The binder covers a patch of β-strands, with neighbouring loops and helical edges, on a VOC family protein from Capnocytophaga. The patch mixes hydrophobic and aromatic side chains with scattered charges. The binder is a 122-residue nanobody, numbered sequentially along its chain rather than by an antibody scheme. All structures and binding effects here are computed, not measured.

Target sequence: MAININPFLQFNGNCRAAFEFYKNAFGGDFTMISTAEENALPIAENEKNLLVYIELPIGDIKLMGADMFPSMGDKLQLGNQNYVVINTTTQEEANKLFAVLSEGGTIETPIGEQYFGYYGSFTDKFGIGWMFLC

Starting nanobody: QVQLQESGGGLVQAGGSLRLSCAASGRTDSILRMGWFRQAPGKEREFVAAVIRIIGKTYNADSVKGRFTISRDNAKNTVSLQMNSLKPEDTAVYYCAANTGMTEYVPGEWYWGQGTQVTVSS

Folding the sequences together gives this model.
Amino acid sequence: MAININPFLQFNGNCRAAFEFYKNAFGGDFTMISTAEENALPIAENEKNLLVYIELPIGDIKLMGADMFPSMGDKLQLGNQNYVVINTTTQEEANKLFAVLSEGGTIETPIGEQYFGYYGSFTDKFGIGWMFLC
Amino acid sequence: QVQLQESGGGLVQAGGSLRLSCAASGRTDSILRMGWFRQAPGKEREFVAAVIRIIGKTYNADSVKGRFTISRDNAKNTVSLQMNSLKPEDTAVYYCAANTGMTEYVPGEWYWGQGTQVTVSS
């Protein structure tokens, strides 16, 4: 297939912390990471270490992310209409990842059996929505 | 290696428009951002505009916001700068610049064009 789709996640200054958290949960290495300072962007001094781009490959897709830059007029509004879905082969794998990724967040549906399958959902501690389906 | 070639500079009257283009060649798959800096005689080089290649997000310096628009064509590995409502203070050599992103283990690198002169007469 010539088309692929990857999640692009935006953050209010904590993109690096979020992606380190995701790397710890999913494993792997960042294949691209860059700061505003490394790109010589005309931002506020306290924004120089914020990320213009980061990616973490996971299976056949990559998580992509960036920080917003308020000094450039960026504004992030958090919403509840989007989730990233994690499919796992086993319930054991789902339980382990759910426990790690939901730490510090808000569990919406505890991981477990539903009439339509094994499911759970939460908003993580960085404001990103996740769903498990096994 | 990445090579950058600018075009489109010239002389224009105040209030006029110019469009700069920058073509990248070589190892272009490694480019994270492309954009423009400018340097007037006796002044430090200053940021003008940039685009993050993969996601298409753009940034503009306050001095050109609303007047300059950066755009990309990833298929042709080019970036363009549309400059409208030009003022004498926009007179400078405009440099195309590219930065490769870094990996966890390999630092990013800057590549620069030779520059193209833009002169805005009053």

Each round makes substitutions in the nanobody and compares the variant with the parent, the best design up to that point.

## Round 1: position 57

Binder K57, in CDR2, forms a salt bridge with target D74. Does K57->R make this a better binder?

No, its predicted binding is about the same. Arginine keeps the bridge, so either long, positive side chain seems to serve. The starting design remains the parent.

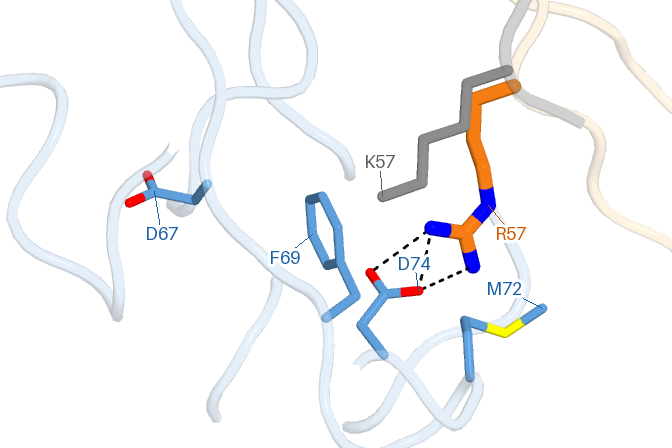
K57->R near target F69, M72 and D74, with the old side chain gray, the new one orange and target residues blue. Throughout, dashed lines are the polar contacts of just the one model drawn; the text goes by what most predictions agree on, which may be fewer bonds.

## Round 2: positions 101 and 104

In CDR3, G101 only grazes target I33, while E104 pairs with target K23 and lies near the like charge of target D29. Is G101->D + E104->S a gain or a loss for binding?

Seemingly a large predicted loss, and the pair is dropped. The variant has no reliable pose. Serine cannot form the salt bridge, and aspartate may crowd the loop where glycine fitted, but their effects cannot be separated.

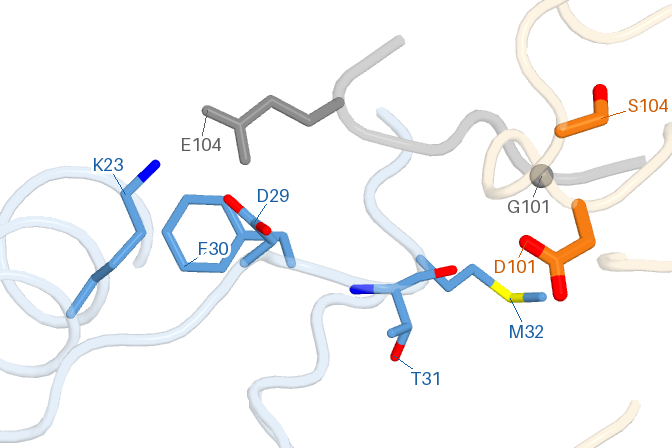
G101->D + E104->S laid onto the parent's pose, near target K23, D29 and M32.

## Round 3: positions 55 and 57

CDR2's I55 rests against target F8 and Y53, and K57 pairs with target D74. True or false: I55->D + K57->R would boost affinity?

False; predicted affinity goes down, and the parent stays. The variant cannot be placed with confidence. Since K57->R alone is neutral, suspicion falls on the aspartate, which would bring a charge against aromatic rings.

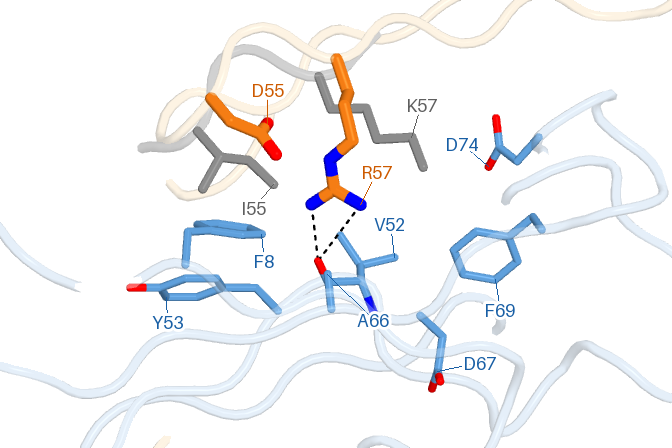
I55->D + K57->R near target F8, Y53 and D74.

## Round 4: position 99

N99, in CDR3, makes only glancing contact with target E38 and N39. Is N99->H likely to harm binding?

No, it is predicted to help, and this variant becomes the parent. Histidine packs against target E38, as binder M102 now does too, while binder Y59 loses touch with target F69. The ring may fill space beside the helix that asparagine leaves open in this design.

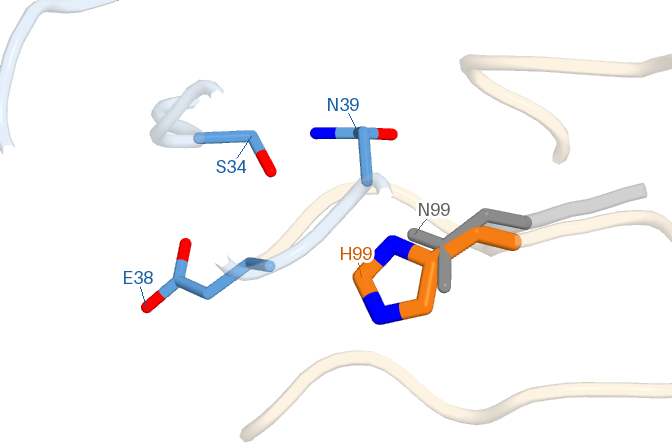
N99->H near target S34, E38 and N39.

## Round 5: positions 33 and 54

CDR1's R33 lies against target N39 and hydrogen-bonds to its backbone, and CDR2's I54 contacts target M32 and Y53. How does R33->S + I54->R bind compared with the parent?

It is predicted to bind more tightly, and both substitutions are carried forward. S33 hydrogen-bonds to target N39. R54 keeps the isoleucine's contacts and adds a salt bridge to target E55, despite the positive target K62 nearby. Binder Y59 regains target F69, and binder M102 leaves target E38.

Arginine plausibly suits this spot because its stalk can pack while its tip reaches an acid, but neither substitution can be credited alone.

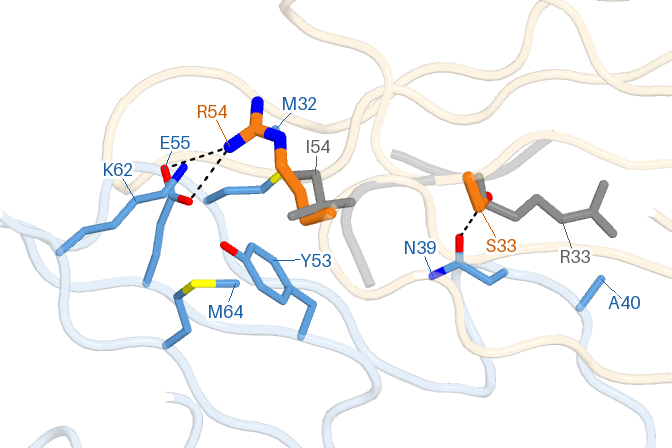
R33->S + I54->R near target M32, N39, Y53, E55 and K62.

## Round 6: position 52

I52, in CDR2, sits against target V52. Does I52->P make this a better binder?

No, a far worse one in the prediction, so isoleucine stays. No dependable pose emerges. Proline probably gives up a snug hydrophobic contact, and its rigid backbone may also distort CDR2.

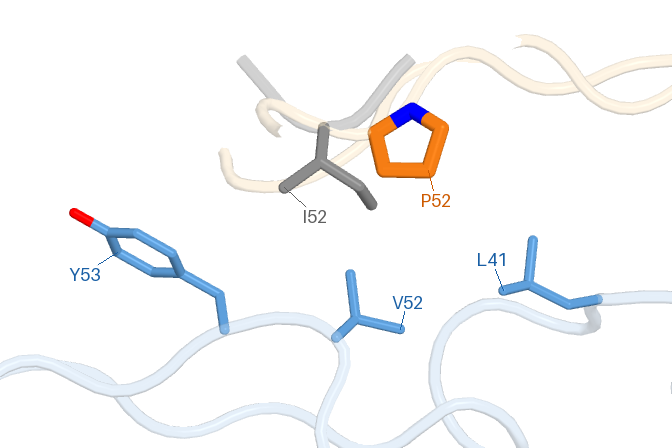
I52->P near target L41, V52 and Y53.

## Round 7: position 102

M102, in CDR3, touches target I33 and shares a backbone-to-backbone hydrogen bond with it. Would you call M102->S a gain or a loss?

Seemingly neither; the prediction is a wash, and methionine stays. Serine loses the packing but keeps the backbone bond. Binder H99 gains a hydrogen bond to target N39 and binder E104 a backbone bond to target F30, while binder L32 leaves target S34. The main chain appears to matter more here than the side chain.

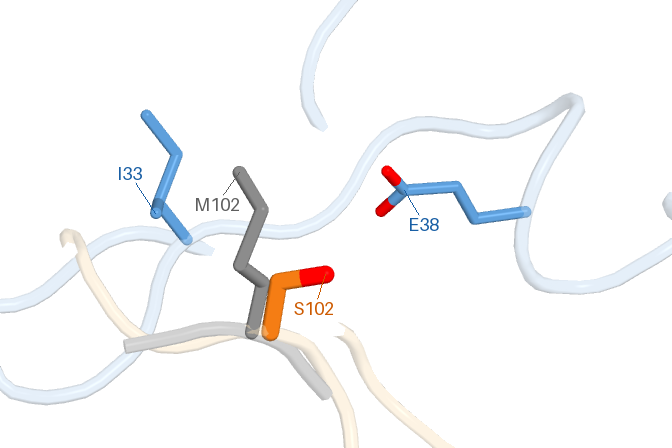
M102->S near target I33 and E38.

## Round 8: positions 55 and 104

Binder I55 lies against target F8 and Y53. Binder E104 bridges to target K23 and touches target F30 and the like-charged D29. True or false: I55->F + E104->L would raise affinity?

False; predicted affinity falls sharply, and neither is kept. The binder's placement becomes uncertain. Phenylalanine may be too bulky for the isoleucine's place, and leucine cannot pair with lysine. Either could be responsible.

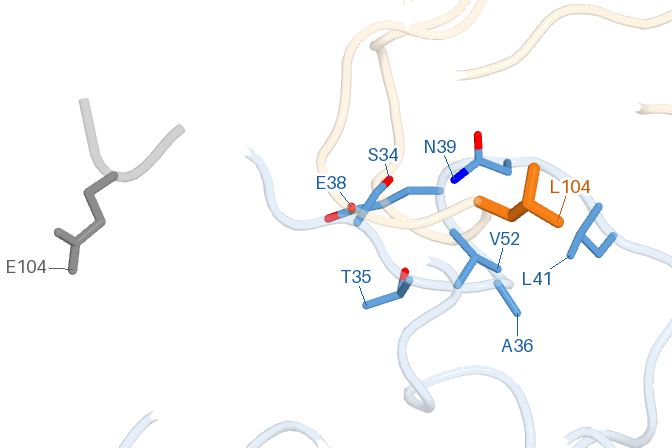
E104->L laid onto the parent's pose, with target S34, E38, N39 and L41 drawn.

## Round 9: position 57

The parent's K57 still pairs with target D74. Is K57->H likely to harm binding?

Yes, the prediction is weaker binding, so lysine stays. Histidine settles against target F8 and the salt bridge disappears. Binder M102 picks up target E38, and binder L32 loses target S34. Histidine is shorter and mostly uncharged, so its loss beside arginine's neutrality suggests that a positive charge must reach D74.

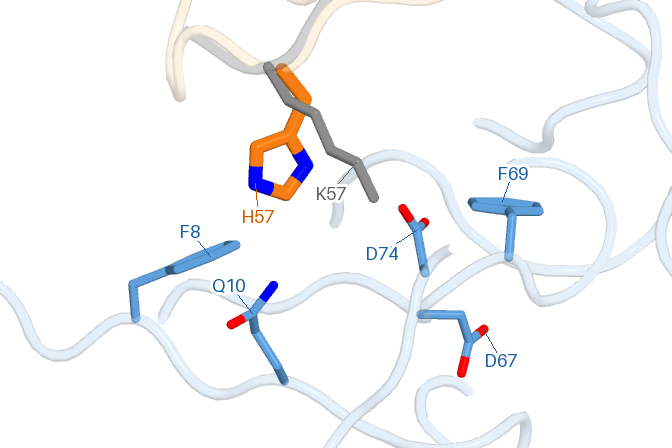
K57->H near target F8, F69 and D74.

## Round 10: positions 30 and 52

CDR1's S30 just brushes target M32, and CDR2's I52 meets target V52. How does S30->T + I52->T compare with the parent?

It is predicted to bind much more weakly and is set aside. There is no trustworthy pose to inspect. Threonine at 52 is branched like isoleucine but smaller and polar, making it the likelier cause, though S30->T cannot be cleared.

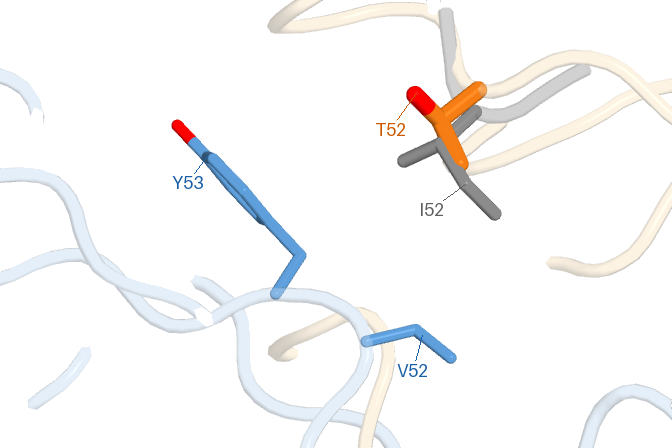
I52->T laid onto the parent's pose, beside target V52 and Y53.

## Round 11: position 54

Binder R54 lies along target M32 and Y53 and pairs with target E55, close to target K62. Does R54->K make this a better binder?

No, it is predicted to be about equal, and arginine stays. Lysine reproduces the packing, the salt bridge and the nearness to K62. A long stalk with a positive tip seems sufficient.

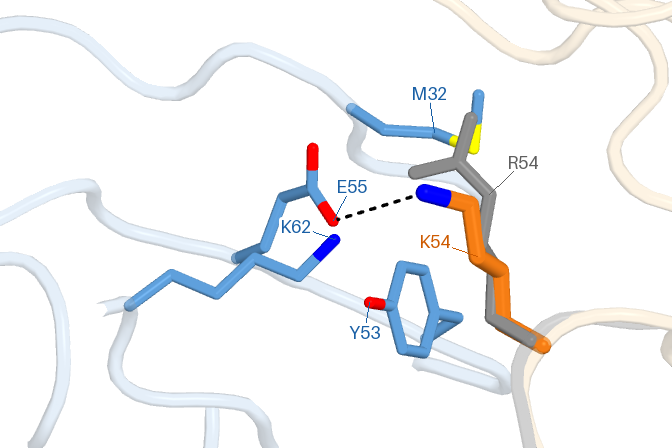
R54->K near target M32, Y53, E55 and K62.

## Round 12: position 99

Binder H99 leans on target E38 and hydrogen-bonds to its backbone. Is the reversal H99->N a gain or a loss?

Seemingly neither, as predicted binding holds level, and histidine stays. Asparagine loses the packing but makes the same backbone hydrogen bond, which it lacks in the starting design. Histidine's advantage in round 4 may therefore depend on its surroundings, which round 5 alters.

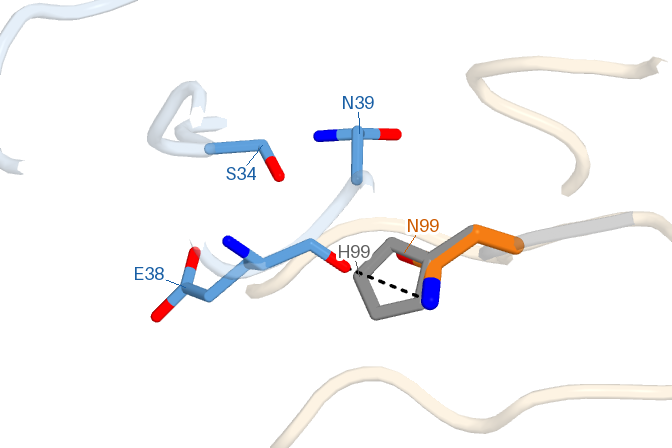
H99->N near target S34, E38 and N39.

## Round 13: position 52

Binder I52 still rests on target V52. True or false: I52->K would boost affinity?

False; computed affinity drops steeply, and the parent stands. The model finds no convincing arrangement. Lysine would push a charge into a hydrophobic contact. Together with the proline and threonine variants, this suggests a need for isoleucine's nonpolar bulk and shape.

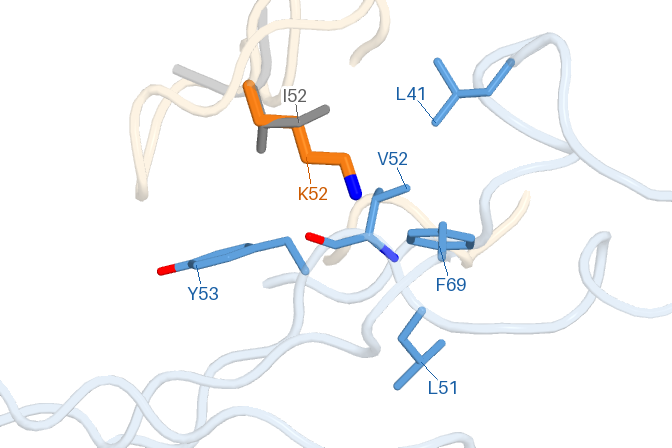
I52->K laid onto the parent's pose, near target L41, V52, Y53 and F69.

## Round 14: positions 32 and 105

CDR1's L32 nestles against target M32, S34 and Y53, while CDR3's Y105 hardly reaches target D29. Is L32->Q + Y105->F likely to harm binding?

Yes, the predicted harm is large, and both are discarded. Q32 keeps the leucine's neighbours and F105 packs against target D29. Binder I52 gains target Y53, and binder R54 loses target M32. These contacts do not explain so large a drop. Burying a polar amide may be costly, but the two substitutions are not tested apart.

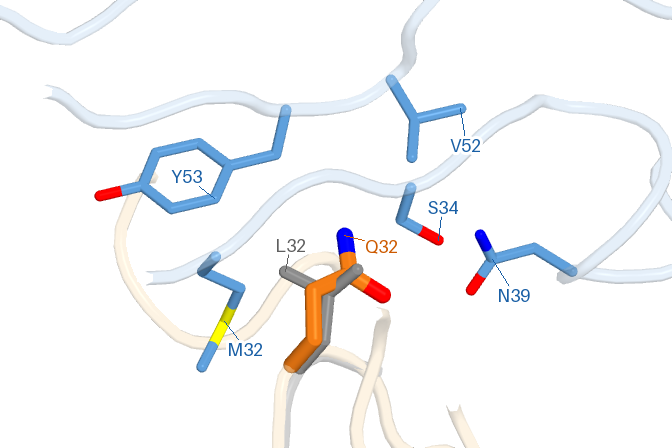
L32->Q near target M32, S34 and Y53.

## Round 15: position 55

Binder I55 still contacts the rings of target F8 and Y53. How does I55->N bind compared with the parent?

Far more weakly, by prediction, so isoleucine stays. The pose is too uncertain to read. This lone substitution shows that position 55 is sensitive, probably because a polar amide cannot replace hydrocarbon packing. The losses with aspartate and phenylalanine fit a preference for a nonpolar side chain of moderate size.

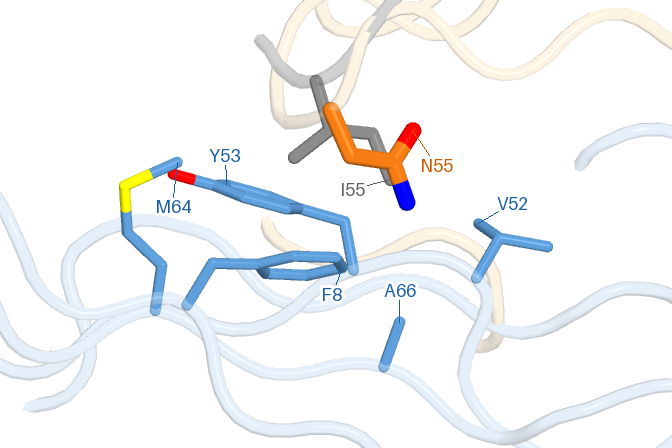
I55->N laid onto the parent's pose, near target F8, Y53 and M64.

## Round 16: position 32

Binder L32 touches target M32, S34 and Y53. Does L32->I make this a better binder?

No, predicted binding is much the same, and leucine stays. Isoleucine meets the same neighbours, and binder M102 gains contact with target E38. The site seems to accept either branching pattern in a hydrophobic side chain of this size.

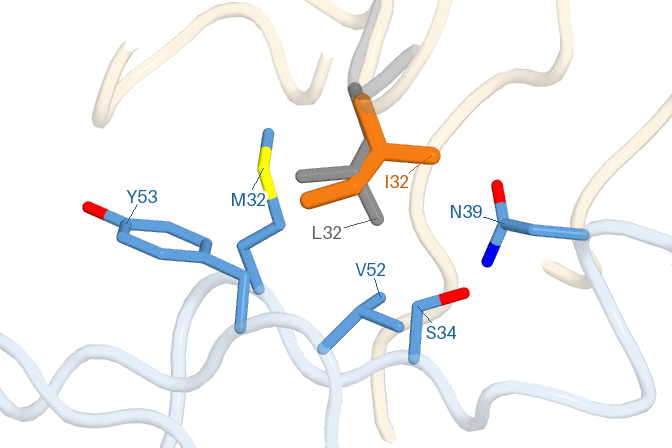
L32->I near target M32, S34 and Y53.

## Round 17: position 103

T103, in CDR3, sits against target T31. Is T103->Y a gain or a loss for binding?

Seemingly a wash in the prediction, so threonine stays. Tyrosine only skims T31, which suggests that this side chain contributes little and has room to vary.

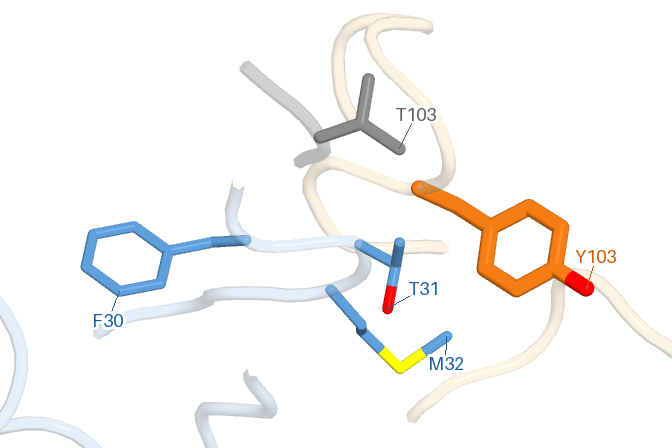
T103->Y near target F30, T31 and M32.

## What does this target want from a binder?

The best design overall comes from round 5 and carries R33->S + I54->R + N99->H. It is predicted to bind far better than the starting nanobody, with moderate confidence in the modelled interface.

Final nanobody: QVQLQESGGGLVQAGGSLRLSCAASGRTDSILSMGWFRQAPGKEREFVAAVIRRIGKTYNADSVKGRFTISRDNAKNTVSLQMNSLKPEDTAVYYCAAHTGMTEYVPGEWYWGQGTQVTVSS

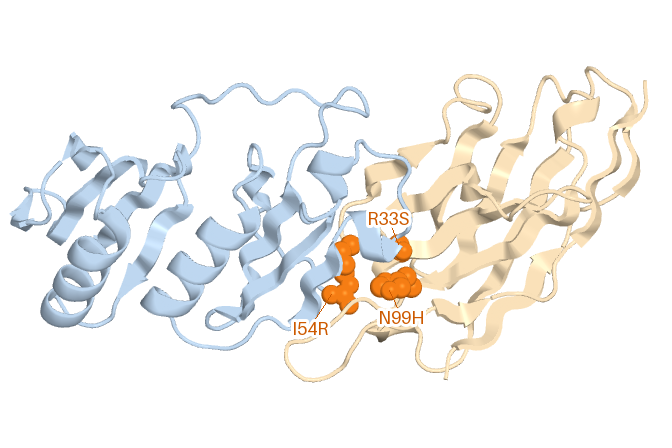
The final complex, with the target pale blue, the binder pale orange and side chains that differ from the start as orange spheres.

The predictions favor a hydrophobic centre: binder I52 on target V52, binder I55 on target F8 and Y53, and leucine or isoleucine at binder 32 against target M32 and Y53. Binder F37, F47, Y59 and W110 cover the target's N39 to P42 stretch, with Y59 also reaching target F69 and M72, though these positions are untested.

Around that centre, the predictions favor lysine or arginine at binder 57 for target D74, and at binder 54 for target E55. The gain at 54 comes together with S33, which hydrogen-bonds to target N39. Binder E104 looks worth keeping for target K23, although it is never changed alone. Histidine or asparagine serves at binder 99 in the final setting, and 102 and 103 tolerate the replacements tried, with 102 keeping its backbone bond to target I33.

The choices to avoid, as predicted, are polar or charged side chains at binder 52 and 55, proline at 52 and histidine at 57. Glutamine at 32 and aromatic bulk at 55 are also suspect, on the weaker evidence of paired substitutions.